# A helical minibinder against TusB

The starting design is a 92-residue minibinder that lays its second and third helices against sulfurtransferase complex subunit TusB from Candidatus Lokiarchaeota. Helix 2 meets the target's helices, while helix 3 also reaches its strands.

Target sequence: MGKKVLYFITSEDITGVELASEHTEEDAVTILLLQNAVYFANKTNKMVSNALDKNITIVANKEDIEVRGIKNFISDKIKLIAYDEVVDLIFANDTIINM

Starting binder: SMSEKELLAFIEERSKKILENIAKIRRIAKGPVRDKASEKEMKAAFTEVLELMDEIEKEVRKSGNEELLKQAKAIFKAQMVEITSYVVEFLN

Backbone model:
């Protein structure tokens, strides 16, 4: 039985998304996008579509998206979550990788 | 719109609250108690940190001070690494 792993991504550095996408399929992987990392959630982002094809769950912070005015560009396959849900998600995972 | 002096005071006040909440999170994580009340208290403190960071970022973006924004983001990233290490310690 694999672990529940959360990639906690706060910047536009692509490294975090790349590492999450290469993570062993044995683990249940979630990508959490915060701050400027919410720009990765664009409908047309190949890195995001590749991760979704691998059954990786992708969530993004609602407030960070609203502040940046990009809600209409966000993939509908990505759940938007509030700050309290972000904290609950962190506590629900076995491993947190900060990127 | 805030003057530079007002913006710096705004940031200082909220940064102090962020540090107070980080200290609370650390105290809970380093302490012996692992009950639902302690978990709830840690979650509330962490949520407040995220809200305070957002408040600071919004005002710094409005100011147009790109260097200040870069500095704030670097500090916040370091604080998030610290907080998540405490959360991991609490859960183990």
């Amino acid at each position: 039985m694999g672990k529940k792993v959360l990639y906690f991504i706060t910047s536009e550095d692509i490294t975090g998304v790349e590492l999450a996408s290469e993570h062993t399929e044995e683990d249940a992987v979630t990508i959490l996008l915060l701050q400027n990392a919410v720009y990765f959630a664009n409908k047309t982002n190949k890195m995001v579509s590749n991760a979704l094809d691998k059954n990786i769950t992708i969530v993004a912070n609602k407030e960070d998206i609203e502040v940046r005015g990009i809600k209409n560009f966000i993939s509908d396959k990505i759940k938007l979550i509030a700050y309290d849900e972000v904290v609950d998600l962190i506590f629900a995972n076995d491993t947190i990788i900060n990127m | 719109s805030m003057s530079e002096k007002e913006l710096l005071a705004f940031i200082e006040e909220r940064s102090k609250k962020i540090l107070e909440n980080i200290a609370k999170i650390r105290r809970i994580a380093k302490g012996p108690v692992r009950d639902k009340a302690s978990e709830k208290e840690m979650k509330a403190a962490f949520t407040e940190v995220l809200e305070l960071m957002d408040e600071i970022e919004k005002e710094v973006r409005k100011s147009g001070n790109e260097e200040l924004l870069k500095q704030a983001k670097a500090i916040f990233k370091a604080q998030m690494v610290e907080i998540t290490s405490y959360v991991v310690e609490f859960l183990n």

All structures and binding outcomes here are computed predictions, and none has been measured experimentally. Each step alters the template, the best design so far. Residues belong to the binder unless marked as the target's.

## Step 1

What does K77→F do in helix 3?

Prediction: Predicted affinity is much higher, and this variant becomes the template. Lysine only grazes target T10, S11 and M99, whereas phenylalanine rests against target N98 and M99. The ring probably buries more nonpolar surface, outweighing E51's lost contact with target Y83.

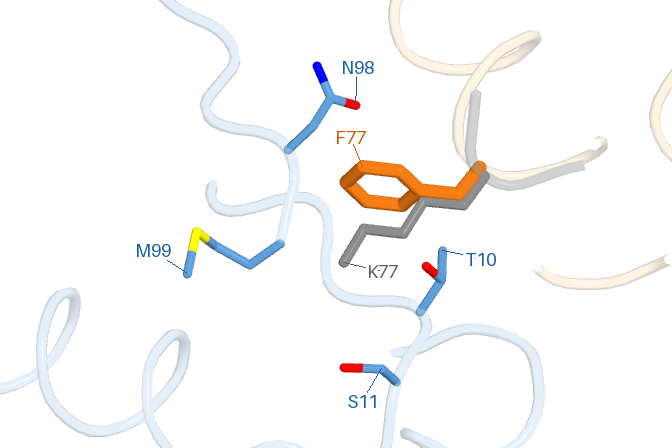
K77→F, with the old side chain gray, the new one orange, and target T10, S11, N98 and M99 blue. Throughout, dashed lines are the polar contacts of just the one model drawn; the text follows the consensus of the predictions, so the two can differ.

## Step 2

How does L50→A + K73→Y fare?

Prediction: The pair is predicted to be very harmful. In helix 2, alanine keeps leucine's contact with target Y83 but trades target V86 for D84. In helix 3, tyrosine reaches target E63 and V67, where lysine only skimmed target N36. The binder shifts, possibly for want of leucine's bulk.

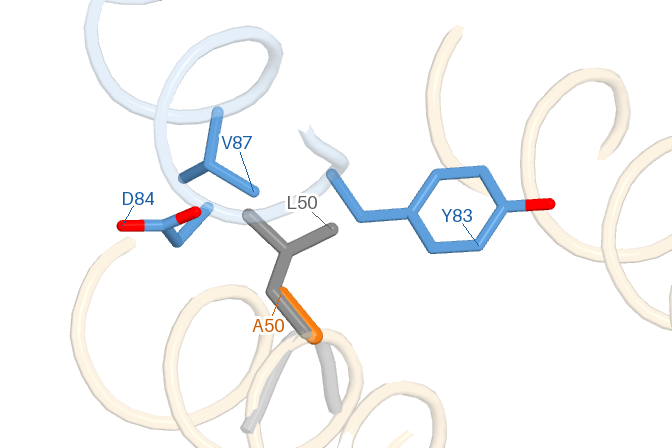
L50→A near target Y83, D84 and V87, with the old binder overlaid on the new pose.

## Step 3

What follows from L50→Y + V81→H?

Prediction: Predicted affinity is lower. Tyrosine gives up target V86 and hydrogen-bonds to target E63, while position 81 in helix 3 moves from target N98 to Q35. The pose shifts and F46 loses target I90, suggesting that the new contacts poorly replace the hydrophobic ones.

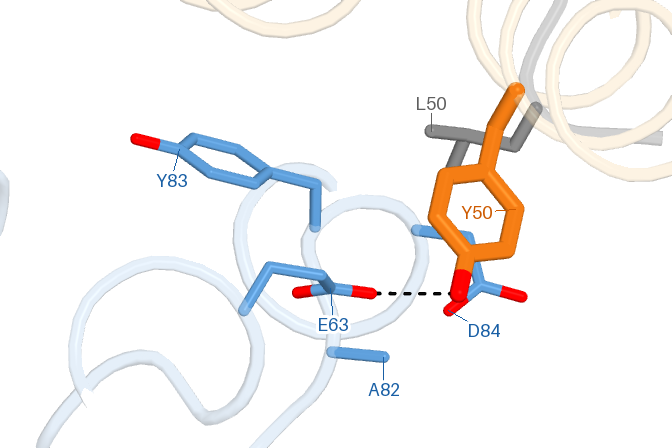
L50→Y near target E63, Y83 and D84, with the old binder overlaid on the new pose.

## Step 4

What is the effect of R61→K + L91→V?

Prediction: Predicted affinity is much lower. Lysine in helix 2 retains the hydrogen bond to target N36, and valine in helix 3 still touches target F91. Elsewhere, T47 loses target D84 and T84 loses target F8, but these small differences hardly explain the drop.

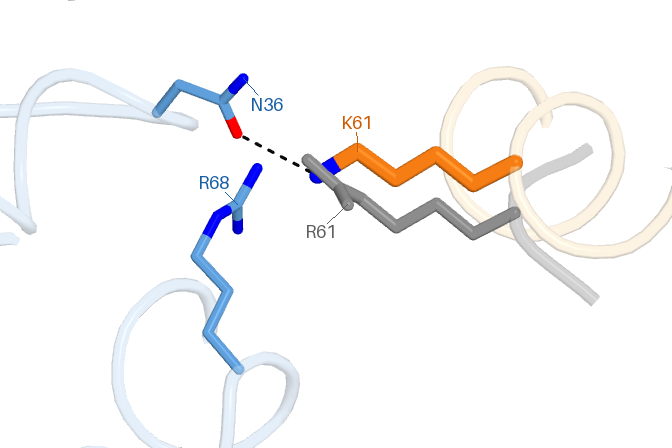
R61→K beside target N36 and R68.

## Step 5

How does helix 2 take L50→Q + E51→H?

Prediction: Together they are predicted to be very harmful. In the template, L50 lies against target Y83 and V86, and E51 brushes that tyrosine. The variant cannot be placed reliably, though polar glutamine plausibly suits this hydrophobic patch poorly.

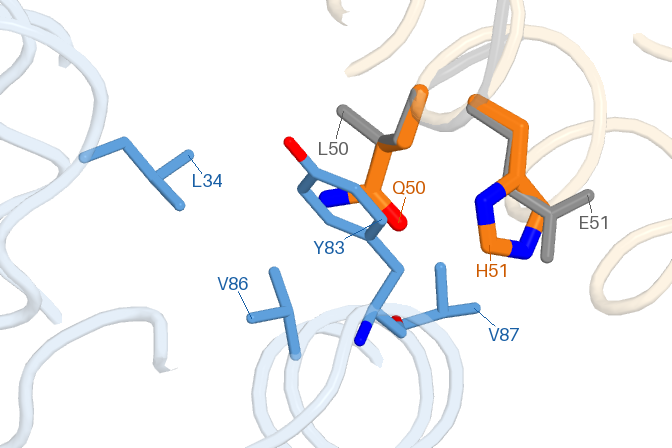
L50→Q + E51→H overlaid on the earlier pose, near target L34, Y83, V86 and V87.

## Step 6

What happens with K43→V + M80→V?

Prediction: Predicted affinity is far lower. K43 in helix 2 normally lies along target V87 and F91 and forms a salt bridge with target D88, while M80 in helix 3 meets target F8. The new pose is uncertain, but valine cannot supply that bridge.

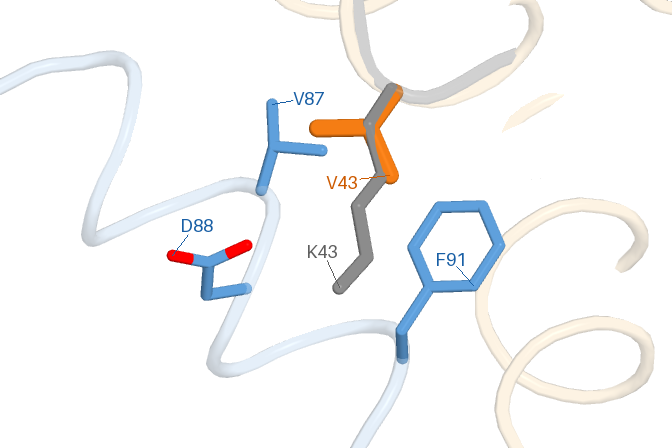
K43→V overlaid on the earlier pose, near target V87, D88 and F91.

## Step 7

What does E39→D do in helix 2?

Prediction: This substitution is predicted to be very harmful. Glutamate leans on target F91, whereas aspartate finds no lasting contact, and T47 loses target D84. The charge is unchanged, so reach probably matters.

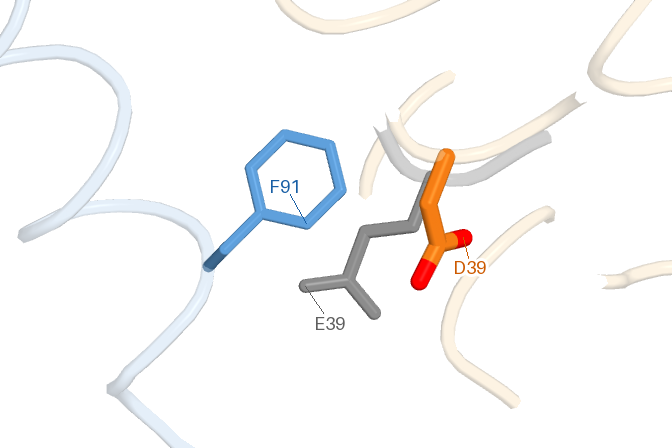
E39→D beside target F91.

## Step 8

How does M80→V fare alone?

Prediction: Predicted affinity is lower. Valine still touches target F8, but T84 no longer does. A short, beta-branched side chain may fill this space less well. The larger loss in step 6 suggests that K43→V added harm there.

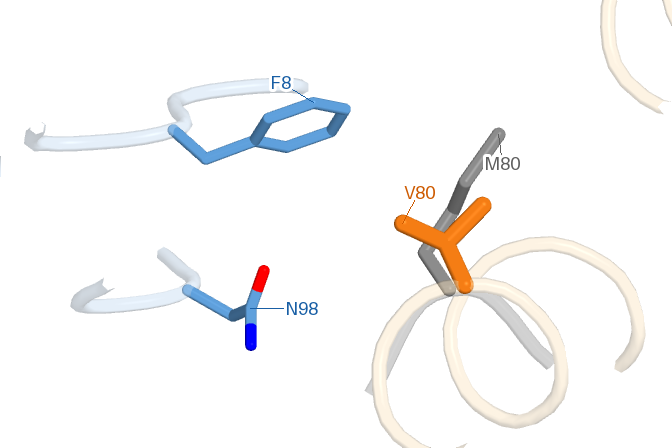
M80→V beside target F8 and N98.

## Step 9

What comes of K43→F + K58→V in helix 2?

Prediction: The combination is predicted to be very harmful. It removes the charge that pairs with target D88 and shortens the side chain resting on target V67. With no dependable pose, the new contacts are unknown.

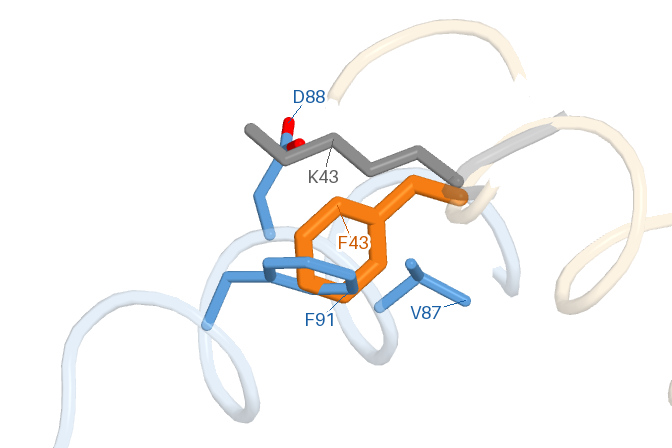
K43→F overlaid on the earlier pose, near target V87, D88 and F91.

## Step 10

What about E51→A + R61→S?

Prediction: Predicted affinity is lower. Alanine settles against target Y83, which glutamate only brushed, but serine loses arginine's hydrogen bond to target N36 and gains no stable partner. Either substitution could be responsible.

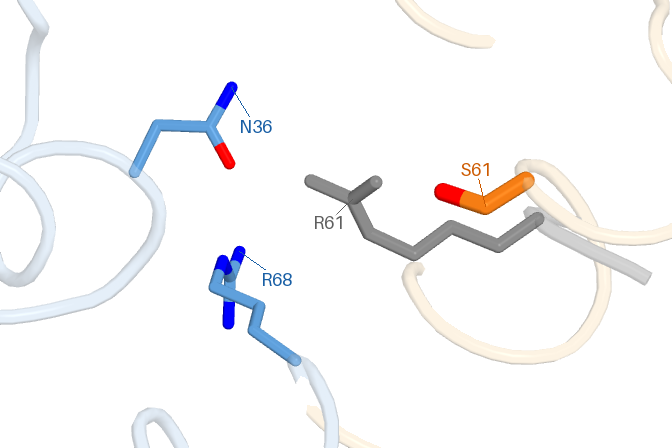
R61→S near target N36 and R68.

## Step 11

How does helix 3 take M80→L + V88→Q?

Prediction: The pair is predicted to be helpful and enters the template. Leucine keeps the contact with target F8, and glutamine lies against target I96, which valine scarcely reached. Either may improve the fit against the target's strands.

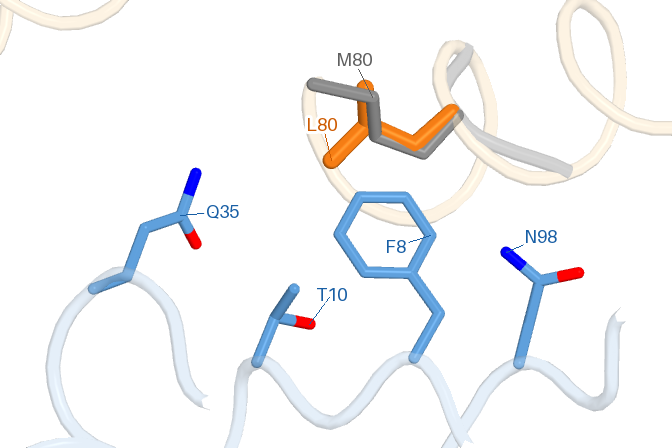
M80→L among target F8, T10, Q35 and N98.

## Step 12

What does E57→Q do in helix 2?

Prediction: Predicted affinity is about the same, so the template stands. Glutamate forms a salt bridge with target R68 but sits near the like-charged target D64, while glutamine only grazes target Q35. Losing both attraction and repulsion may cancel out.

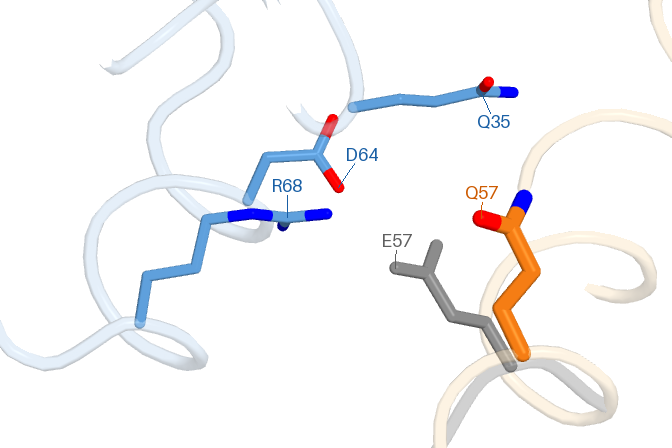
E57→Q near target Q35, D64 and R68.

## Step 13

What follows from E39→Q + E51→R?

Prediction: The pair is predicted to be harmless, but is not kept. Arginine loosens the contact with target Y83. Glutamine, unlike aspartate, stays on target F91, supporting the idea that length matters more than charge at position 39.

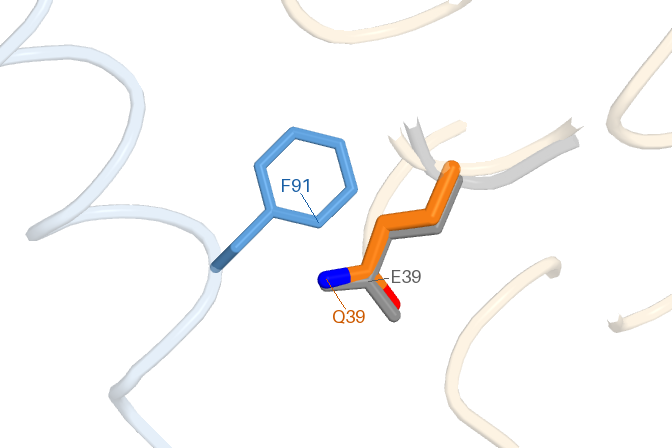
E39→Q beside target F91.

## Step 14

How does R61→E + V81→S fare?

Prediction: Predicted affinity is essentially unchanged, and the template stays. Serine maintains the contact with target N98, while position 61 loses its hydrogen bond to target N36. That bond may be dispensable, or offset by removing a positive charge near target R68.

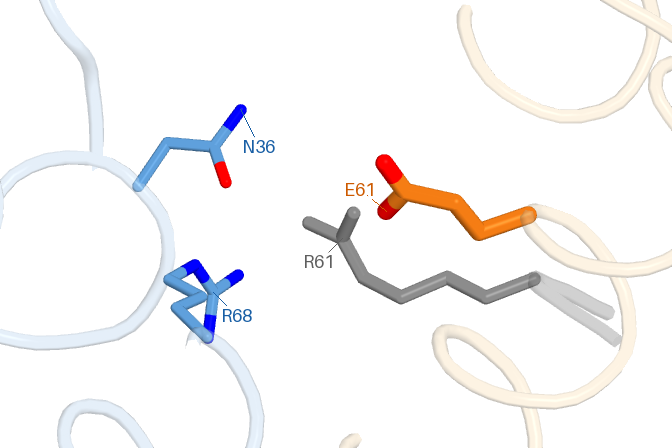
R61→E near target N36 and R68.

## Step 15

What happens with K43→W + Q88→L?

Prediction: Predicted affinity is much lower. Tryptophan cannot form the salt bridge with target D88, and leucine replaces the glutamine on target I96. No reliable pose emerges, as with both earlier K43 replacements, which points toward the lysine without isolating it.

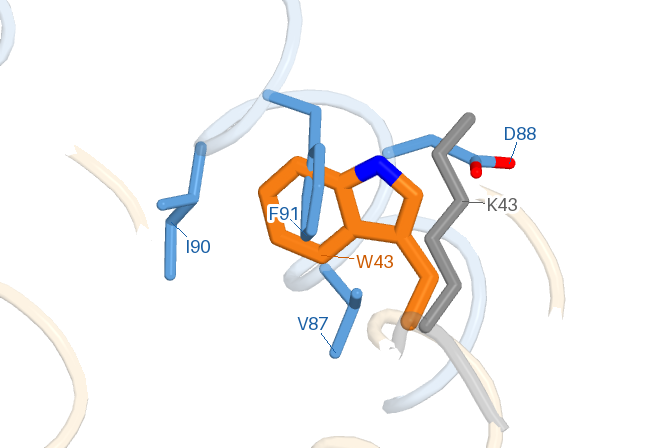
K43→W overlaid on the earlier pose, near target V87, D88, I90 and F91.

## Step 16

What is the effect of D54→H + K73→Y?

Prediction: Predicted affinity is higher, and both join the template. In helix 2, histidine keeps the hydrogen bond to target Y83, replaces repulsion from target D64 with another hydrogen bond, and touches target E63 and V67. Tyrosine rests on target Q35 and N36, where lysine made little contact. Q88 gains a hydrogen bond to the backbone of target I96, while R61 loses its bond to target N36. Relieving the repulsion plausibly helps, though neither substitution is tested alone.

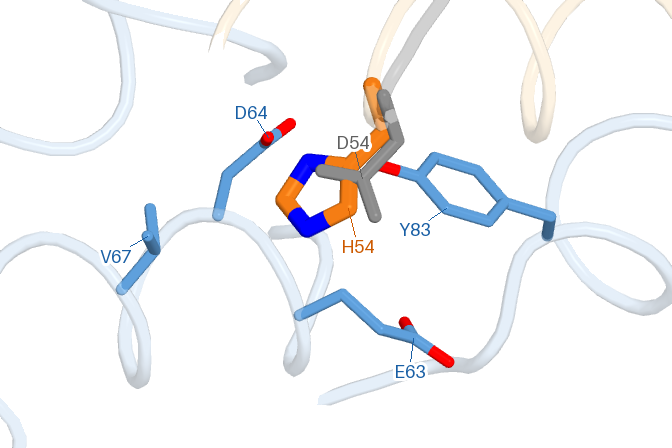
D54→H among target E63, D64, V67 and Y83.

## Step 17

What does L91→M do?

Prediction: It is predicted to be harmless, leaving the template as it is. Methionine meets target F91 as leucine does, probably because the two are similarly sized and hydrophobic.

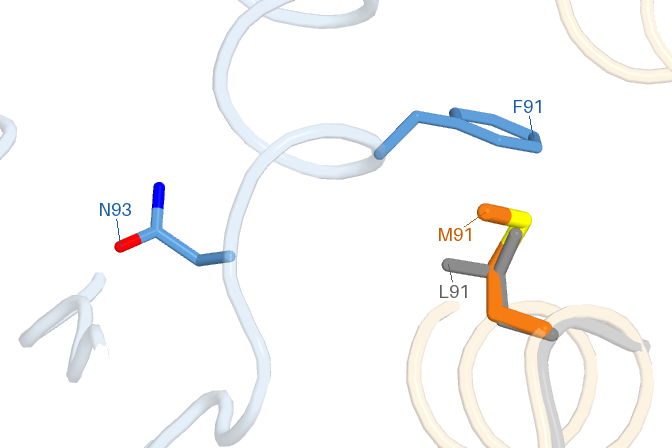
L91→M near target F91 and N93.

## Step 18

How does helix 2 take T47→I + L50→V?

Prediction: Predicted affinity holds about level, and neither is kept. Isoleucine trades target Y83 for V87 and retains target D84. Valine keeps target Y83 but loses target V86, so one hydrophobic contact may compensate for another.

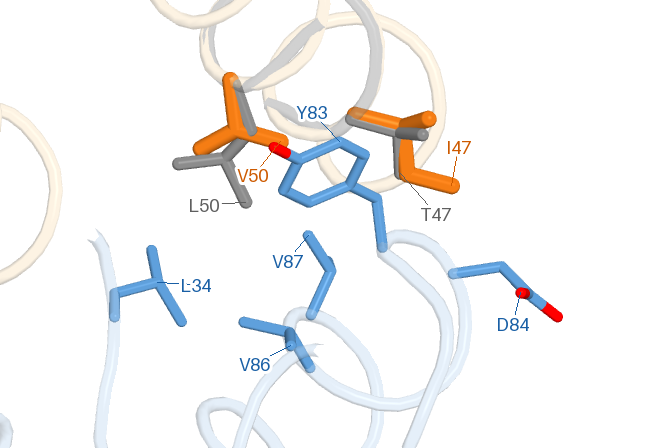
T47→I + L50→V near target Y83, D84, V86 and V87.

## What the predictions favor

The best design comes from step 16 and carries D54→H + K73→Y + K77→F + M80→L + V88→Q. Its predicted affinity is much higher than the starting design's, and its interface is modelled with confidence.

Final binder: SMSEKELLAFIEERSKKILENIAKIRRIAKGPVRDKASEKEMKAAFTEVLELMHEIEKEVRKSGNEELLKQAYAIFFAQLVEITSYVQEFLN

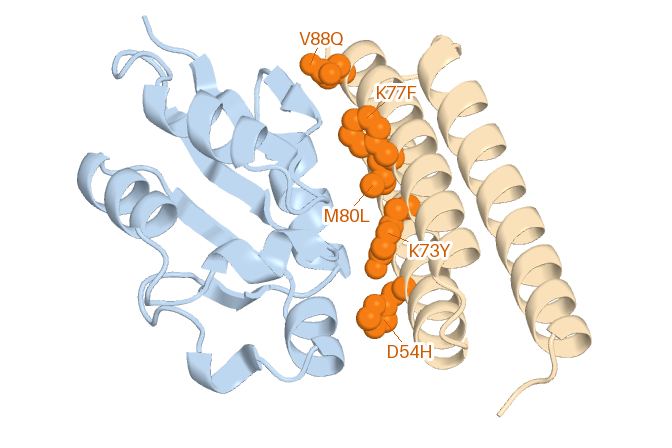
The final complex, with the target pale blue, the binder pale orange, and side chains that differ from the start as orange spheres.

On helix 3, the predictions most clearly favor phenylalanine at 77, against target N98 and M99. They also favor L80 together with Q88, facing target F8 and I96, and accept leucine or methionine at 91. Y73 is favored in combination with H54, which offers target D64 a hydrogen bond in place of a negative charge.

Along helix 2, they favor glutamate or glutamine at 39 to reach target F91, lysine at 43 to pair with target D88, and a medium-sized aliphatic residue at 50 against target Y83. M42 and F46 add hydrophobic contacts but are never varied.

The predictions argue against aspartate at 39 and valine at 80. On the weaker evidence of paired substitutions, they also discourage replacing K43, putting alanine, glutamine or tyrosine at 50, and making R61→K + L91→V or E51→A + R61→S.